# Side-chain swaps in a minibinder against an alphaproteobacterial thioesterase

The starting design was a helical minibinder of 92 residues, modelled against a thioesterase from Alphaproteobacteria.

Starting design: MSEEERRREEERERDPHYQYLRKLARKIADLRDIARSTEDLEDLEWIFRAIASNLAMAAMVGEKYPEISDDLRETFEEARRRLEELRRARRQ

Target: MTWNSGRRQVQGGAASAQTDGQSVHGQSMHDQPVHGQPVHDLHIPLRPGLDAVPAAPLNIHQATVLPEWIDYNGHLNMAYYVLMFDNATDRFFDLIDLGRDYVQRQNHSAFVLETHVTYQQEVALDDSLRFTFQLIDADEKRLHYYFEMFHATQNYLASTSEQIALHVDLDARSSVPFPEAMKQRIDCVLAAHASLPQPDGIGRSIGIRRRARPQR

The two are predicted to dock like this:
């Protein structure tokens, strides 16, 4: 059982509050920022899920459309598409050990700097949604990835999100490379996804597509 | 804190729009702090766009909370000025 995201999410609730307090409290006069020693064993076994990452997009997250997310037209407010993709991003960060425990331990985090969202087909109150994930690229401090949101039972594509994220040290207030152990996890996912076709929407510019007039 | 203020705060905390707005405001504040200290122009250009994007989301969900929107707008303007300063310095 390589993926069980629903079962893996047993420790709920505290991470964002800890993250909030940590960014303020990380500048205590008595405490030095935790220097990178001893942070991780140089030999770190891969998580069981990373050893079995399929050469296929991952079912990384699921959600149900809530009443409070519906606008006055009876449609899902477009900002809540973004919130759901943000939650899906947290699931990916958990996969590569860039989640709540890492933020609390190191006061490092990753921030989504740019997202490109498409709205393909509407979803309704109480709809069950599933999210797939594909890692597109990574370098020493950045992640480029792509989500698709599907209606879980009707299997139509409702929305997509292409994102780029930057790894940062919250104490130093600067971008920093991923720790070596984390980079190994990222590379594992990237290698598993290397054979996948690039999604059609990657890198597409927004624009008005005007009908060309017939030349004579 | 008055009883009315506490009740008003409790109602806000249950509002999903307020919950998301607070999450966005925290992201924007963290990005602003990085923008203040970074000397990397490429990173700052990305950070500024991220602040702008999160502010756009905040505007969509924060209609009922204009006091928060005003604070976020000020943060955006600070980041814009920092970016212009760094661009100007690099051209010289």
């Amino acid at each position: 059982m390589t993926w069980n995201s629903g079962r893996r999410q047993v420790q709920g609730g505290a991470a964002s509050a800890q993250t909030d307090g940590q960014s303020v409290h990380g500048q205590s006069m008595h405490d030095q920022p935790v220097h990178g020693q001893p942070v991780h064993d140089l030999h770190i076994p891969l998580r069981p899920g990373l050893d079995a990452v399929p050469a296929a997009p991952l079912n990384i997250h699921q959600a149900t459309v809530l009443p409070e997310w519906i606008d006055y037209n009876g449609h899902l407010n477009m900002a809540y598409y973004v919130l759901m993709f943000d939650n899906a991003t947290d699931r990916f960060f958990d996969l590569i050990d860039l989640g709540r425990d890492y933020v609390q331990r190191q006061n490092h985090s990753a921030f989504v700097l740019e997202t490109h969202v498409t709205y393909q087909q509407e979803v309704a109150l109480d709809d069950s949604l599933r999210f797939t994930f594909q890692l597109i690229d990574a370098d020493e401090k950045r992640l480029h990835y792509y989500f698709e949101m599907f209606h879980a039972t009707q299997n139509y594509l409702a929305s997509t999100s292409e994102q780029i994220a930057l790894h940062v040290d919250l104490d130093a207030r600067s971008s920093v490379p991923f720790p070596e152990a984390m980079k190994q996890r990222i590379d594992c996912v990237l290698a598993a996804h290397a054979s996948l076709p690039q999604p059609d929407g990657i890198g597409r510019s927004i624009g008005i597509r005007r009908r060309a007039r017939p030349q004579r | 804190m008055s009883e009315e203020e506490r009740r008003r705060e409790e109602e806000r905390e249950r509002d999903p729009h307020y919950q998301y707005l607070r999450k966005l405001a925290r992201k924007i504040a963290d990005l602003r702090d990085i923008a203040r200290s970074t000397e990397d122009l490429e990173d700052l250009e990305w950070i500024f766009r991220a602040i702008a994007s999160n502010l756009a989301m905040a505007a969509m969900v924060g209609e009922k909370y204009p006091e928060i929107s005003d604070d976020l707008r000020e943060t955006f303007e600070e980041a814009r000025r920092r970016l212009e300063e760094l661009r100007r310095a690099r051209r010289q």

The binder rested on the target through helices 2 and 3. At one end, its H17, Y20, M57, M60 and V61 covered a target helix that included A79 and Y80. Further along, its L31, I34, W46 and A50 lay across largely nonpolar strand residues, while its D40 and D43 paired with target K141. All structures and effects on binding described here came from computation, not experiment. Each trial altered the best design so far, called the parent, and swapped residues always belonged to the binder.

## Contacts with the target's strands and helices

Trial 1 combined I34->D and D40->Q. I34 had rested against target V168 and R173, and D40 had formed a salt bridge with target K141. According to the prediction, the variant bound worse than the parent. It could not be placed reliably, but a charge beside a valine and the removal of an ion pair were both plausible costs.

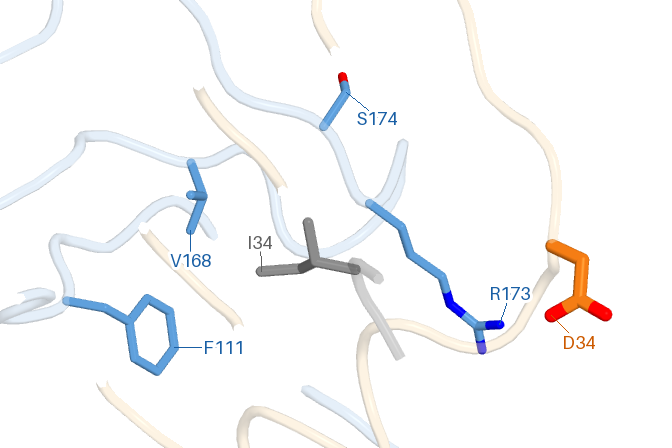
I34->D laid onto the parent's pose, with the old side chain in gray, the new one in orange, and target F111, V168, R173 and S174 in blue. Throughout, dashed lines are the polar contacts of just the one model drawn; the discussion ignores those that don't recur across predictions.

Trial 2 made P16->K and A50->F, at residues that had touched target E68 and L113, respectively. With these installed, the design was predicted to be an inferior binder. No dependable pose emerged; a phenyl ring may have been too large for the alanine's space.

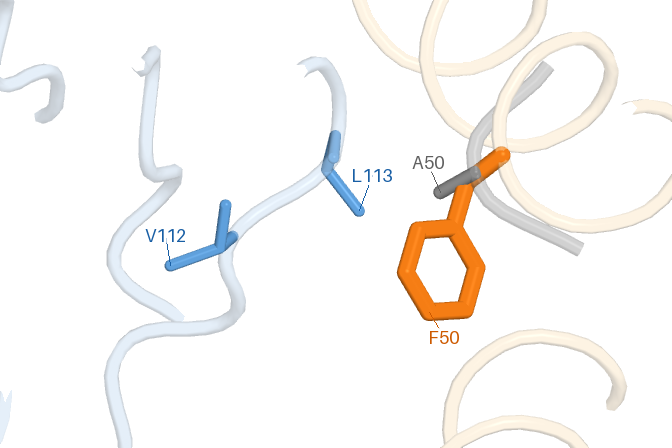
A50->F beside target V112 and L113.

Trial 3 paired Y20->E with W46->M. Y20 had lain against target A79, Y80 and L83, hydrogen bonding to the backbone of A79 and L83, and W46 had covered target L113, E114 and I164. The swaps made computed binding weaker. The binding mode was uncertain, though losing broad aromatic surfaces was a likely reason.

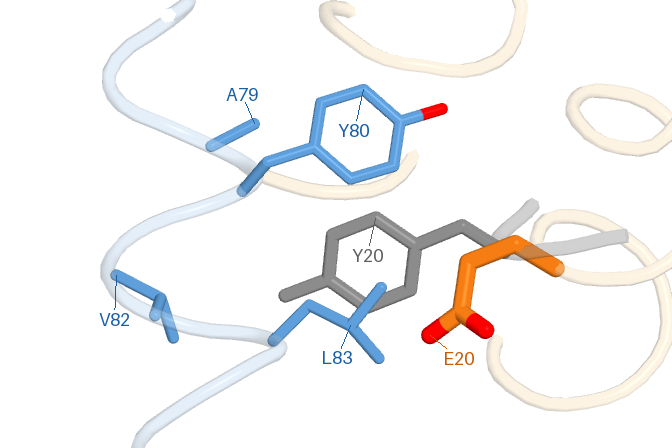
Y20->E beside target A79, Y80, V82 and L83.

Trial 4 lengthened two acids through D30->E and D33->E. D30 had contacted target F111, while D33 only grazed target R173. With both in place, predicted binding stayed about level, and the parent was retained. E30 reached target L170 as well as F111, apparently to little benefit, and E33 remained marginal.

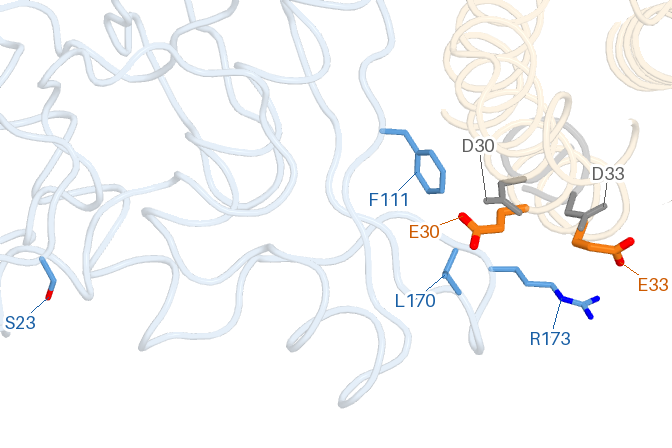
D30->E and D33->E with target S23, F111, L170 and R173.

Trial 5 introduced R49->Q and A50->M. R49 had brushed target L113 and E114, and A50 had sat against that same leucine. The variant was predicted to bind worse and lacked a trustworthy pose. Together with trial 2, this suggested limited room at binder position 50, although neither trial isolated it.

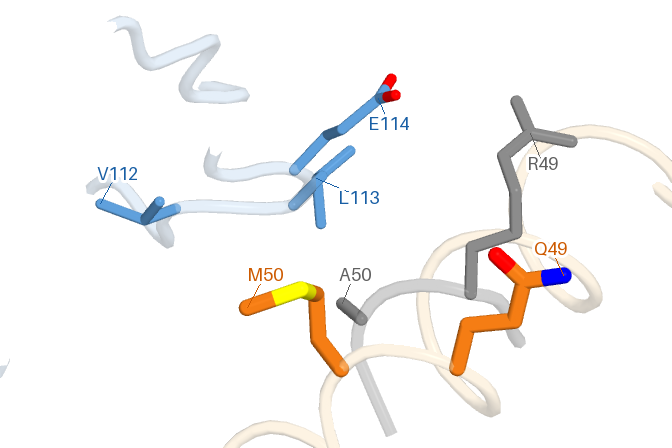
R49->Q and A50->M near target V112, L113 and E114.

Trial 6 made Y20->M and D43->P. Y20 had leaned on the target helix, and D43 had made a salt bridge to target K141 and a hydrogen bond to target S175. According to the prediction, this variant bound less well than the parent. Its contacts were unresolved, but methionine lacked the tyrosine hydroxyl, and proline could have distorted helix 3 while removing its acid.

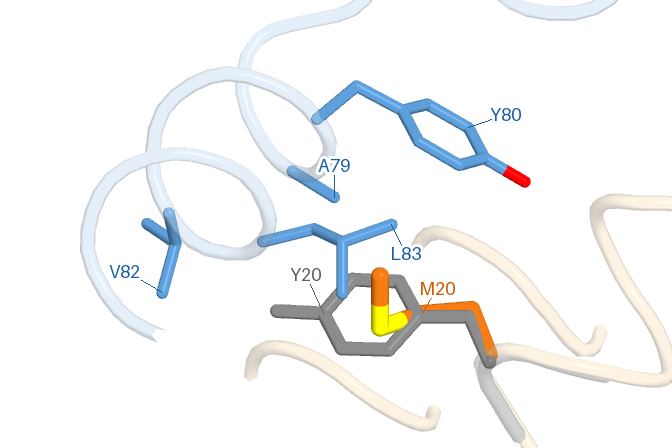
Y20->M laid onto the parent's pose, beside target A79, Y80, V82 and L83.

Trial 7 applied Y20->V and W46->D to the aromatics lying on target Y80 and L113, respectively. With these installed, the design was modelled as a poorer binder, with no well-defined placement. Valine was probably too short to replace the ring, and aspartate would have put a negative charge near target E114.

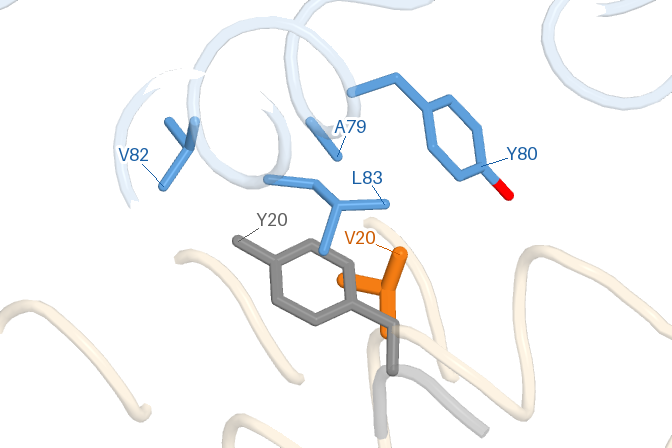
Y20->V beside target A79, Y80, V82 and L83.

Trial 8 combined P16->R and H17->Y. P16 had touched target E68, and H17 had both contacted and hydrogen bonded to target Y80. The pair made predicted binding weaker. Without a reliable pose the cause stayed open, but offering a positive charge to target E68 had brought no net gain here or in trial 2.

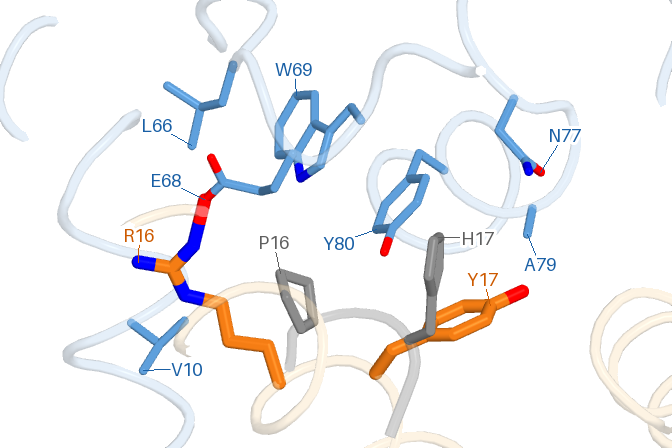
P16->R and H17->Y among target residues including E68, W69, N77 and Y80.

## The middle of helix 2 and the start of helix 3

Trial 9 paired R26->L with D43->Y. R26 had no lasting target contact, whereas D43 had engaged target K141 and S175. With both in place, computed binding fell, and the pose became uncertain. As in trial 6, loss of the acid facing the target lysine was a reasonable suspect.

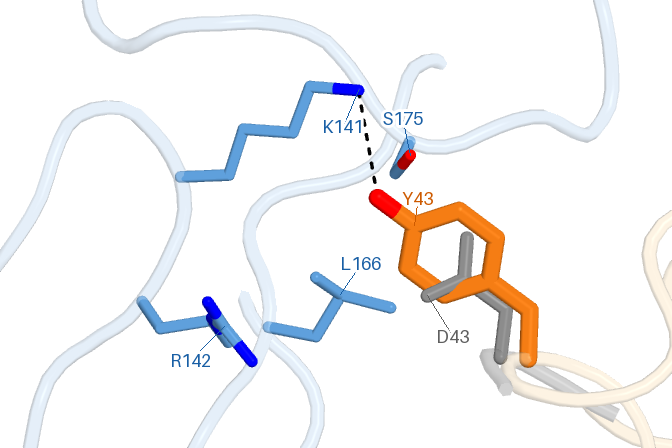
D43->Y with target K141, R142, L166 and S175.

Trial 10 made R26->F and A29->L, where neither original residue had held a steady target contact. The variant was predicted to bind better and replaced the starting design as parent. In a shifted pose, F26 lay against target W3, N4, R7 and V10, and L29 against target R7. Binder R22 and D71 also gained hydrogen bonds to target W3. The new nonpolar patch seemed to give the target's N-terminal segment a surface to settle on.

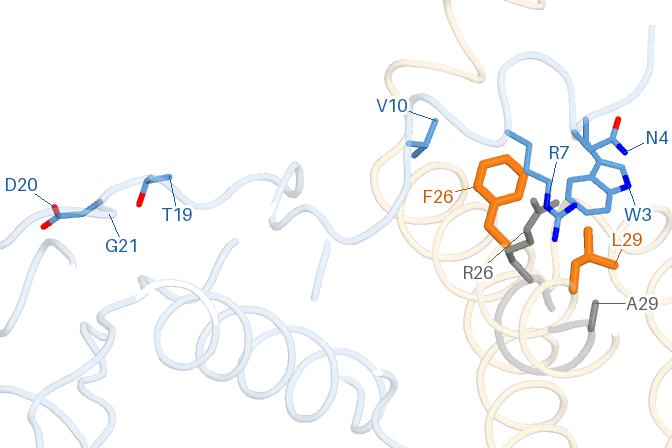
R26->F and A29->L with target residues including W3, N4, R7 and V10.

Trial 11 introduced K23->R and F26->Y. K23 had formed a salt bridge with target D86, and F26 had supported the N-terminal segment. According to the prediction, the variant bound much like the parent, which was kept. R23 hydrogen bonded to target N87 instead, and Y26 still touched target W3 and R7. Nearby contacts from binder R22, L29 and D71 were lost without evident cost, so retaining the ring may have mattered more.

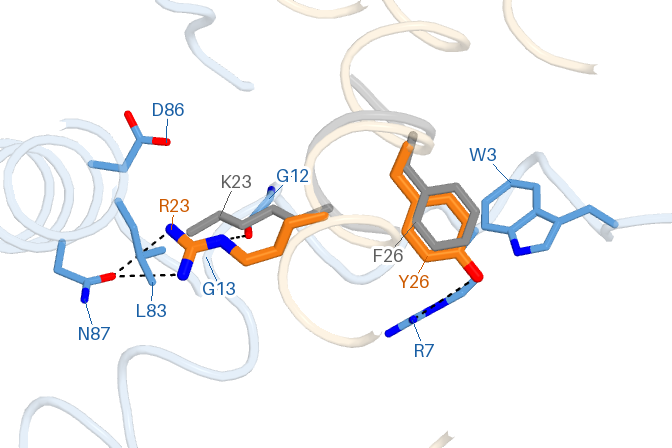
K23->R and F26->Y with target residues including W3, R7, D86 and N87.

Trial 12 combined S37->N and D43->E. S37 had hydrogen bonded to the backbone of target R173; in this parent, D43 paired with target K141 and R142 and also contacted target L166 and S175. With the swaps installed, the design was predicted to be a far superior binder, and both were carried forward. N37 bonded to the backbone of target A172 and R173, while E43 kept the aspartate's partners except R142. Binder D33 gained a salt bridge to target R173, binder W46 a hydrogen bond to target E114, and binder Y18 a contact with target W3, although binder D40 lost its salt bridge. The longer polar side chains perhaps let the whole interface seat better, but their contributions were not separated.

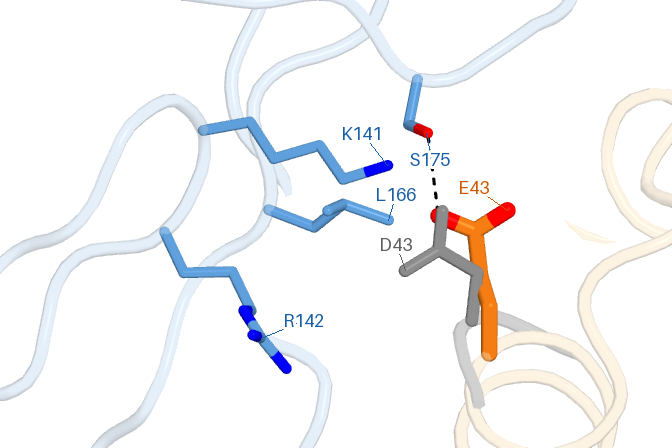
D43->E with target K141, R142, L166 and S175.

## The rim and centre of the interface

Trial 13 made R12->L and L29->F. R12 had skimmed target T2 and W3, and L29 had rested on target R7. The swaps made modelled binding weaker. The pose moved, neither new residue held a target contact, and binder F26 parted from target W3. Binder R22 now leaned on that tryptophan but lost its hydrogen bonds to the target backbone. Either the bulkier ring or the missing arginine could have unsettled the N-terminal segment.

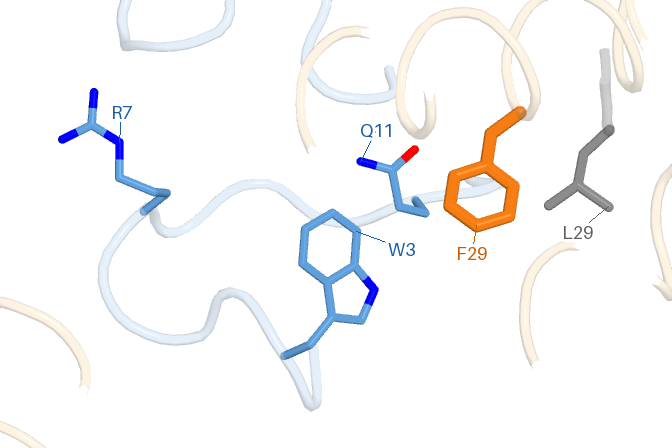
L29->F near target W3, R7 and Q11.

Trial 14 paired M57->L with S69->L. M57 had contacted target A79 and V82, while S69, in helix 4, had no persistent target partner. With both in place, predicted binding rose, and the variant became the parent. L57 touched the same residues as the methionine, and L69 made no steady contact. Binder R36 came near the like-charged target R173, and binder H17 lost a hydrogen bond to the backbone of target E68. The contacts thus did not explain the gain; a snugger fit or more stable helices were possibilities.

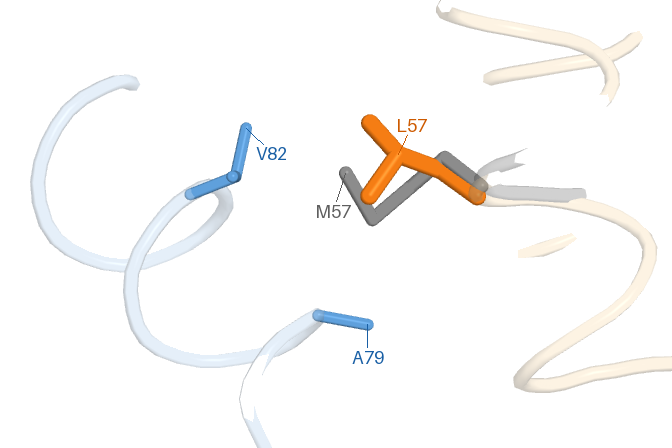
M57->L beside target A79 and V82.

Trial 15 introduced L31->P and E43->K. L31 had lain on target F111, and E43 had engaged target K141, L166 and S175. The variant was predicted to bind far worse. P31 still touched target F111, but K43 only grazed target S175. The pose shifted, and binder F26 lost target W3 and N4, although binder K23 gained salt bridges to target D86 and D90. Repulsion from target K141 and a proline within helix 2 were both likely liabilities.

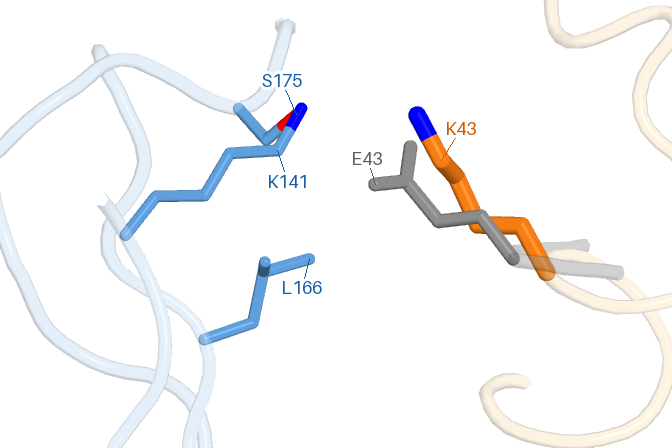
E43->K with target K141, L166 and S175.

## The interface as a whole

The best design came from trial 14 and was predicted to bind far better than the start. It carried R26->F, A29->L, S37->N, D43->E, M57->L and S69->L.

Final design: MSEEERRREEERERDPHYQYLRKLAFKILDLRDIARNTEDLEELEWIFRAIASNLALAAMVGEKYPEILDDLRETFEEARRRLEELRRARRQ

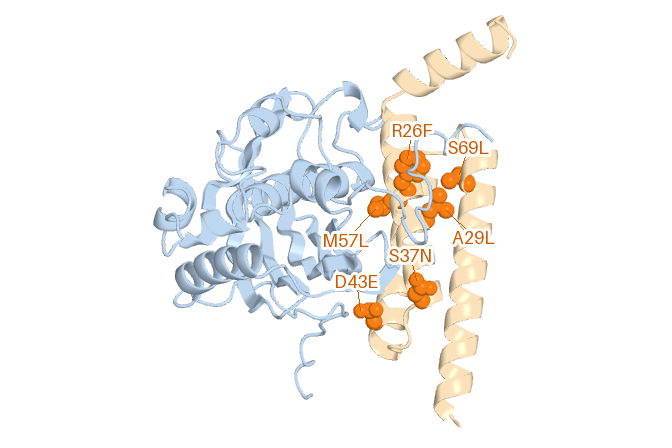
The final complex, with the target in pale blue, the binder in pale orange, and side chains that differ from the start as orange spheres.

Because swaps came in pairs, preferences at single positions remained inferences. Against the target helix around A79, the predictions favored binder tyrosine at 20, leucine at 57, and the original proline and histidine at 16 and 17. Over the target strands, they favored aliphatic binder residues at 31 and 34, tryptophan at 46 and a small side chain at 50. An aromatic ring at binder position 26, with leucine at 29, suited target W3 and R7. At the polar end, the preferred pair was glutamate at 43, facing target K141 and S175, and asparagine at 37, reaching the target backbone.

The predictions disfavored variants that removed the binder's rings at 20 or 46, added bulk at 50, placed phenylalanine at 29 or an acid at 34, removed or reversed the charge at 43, or introduced proline into the contacting helices.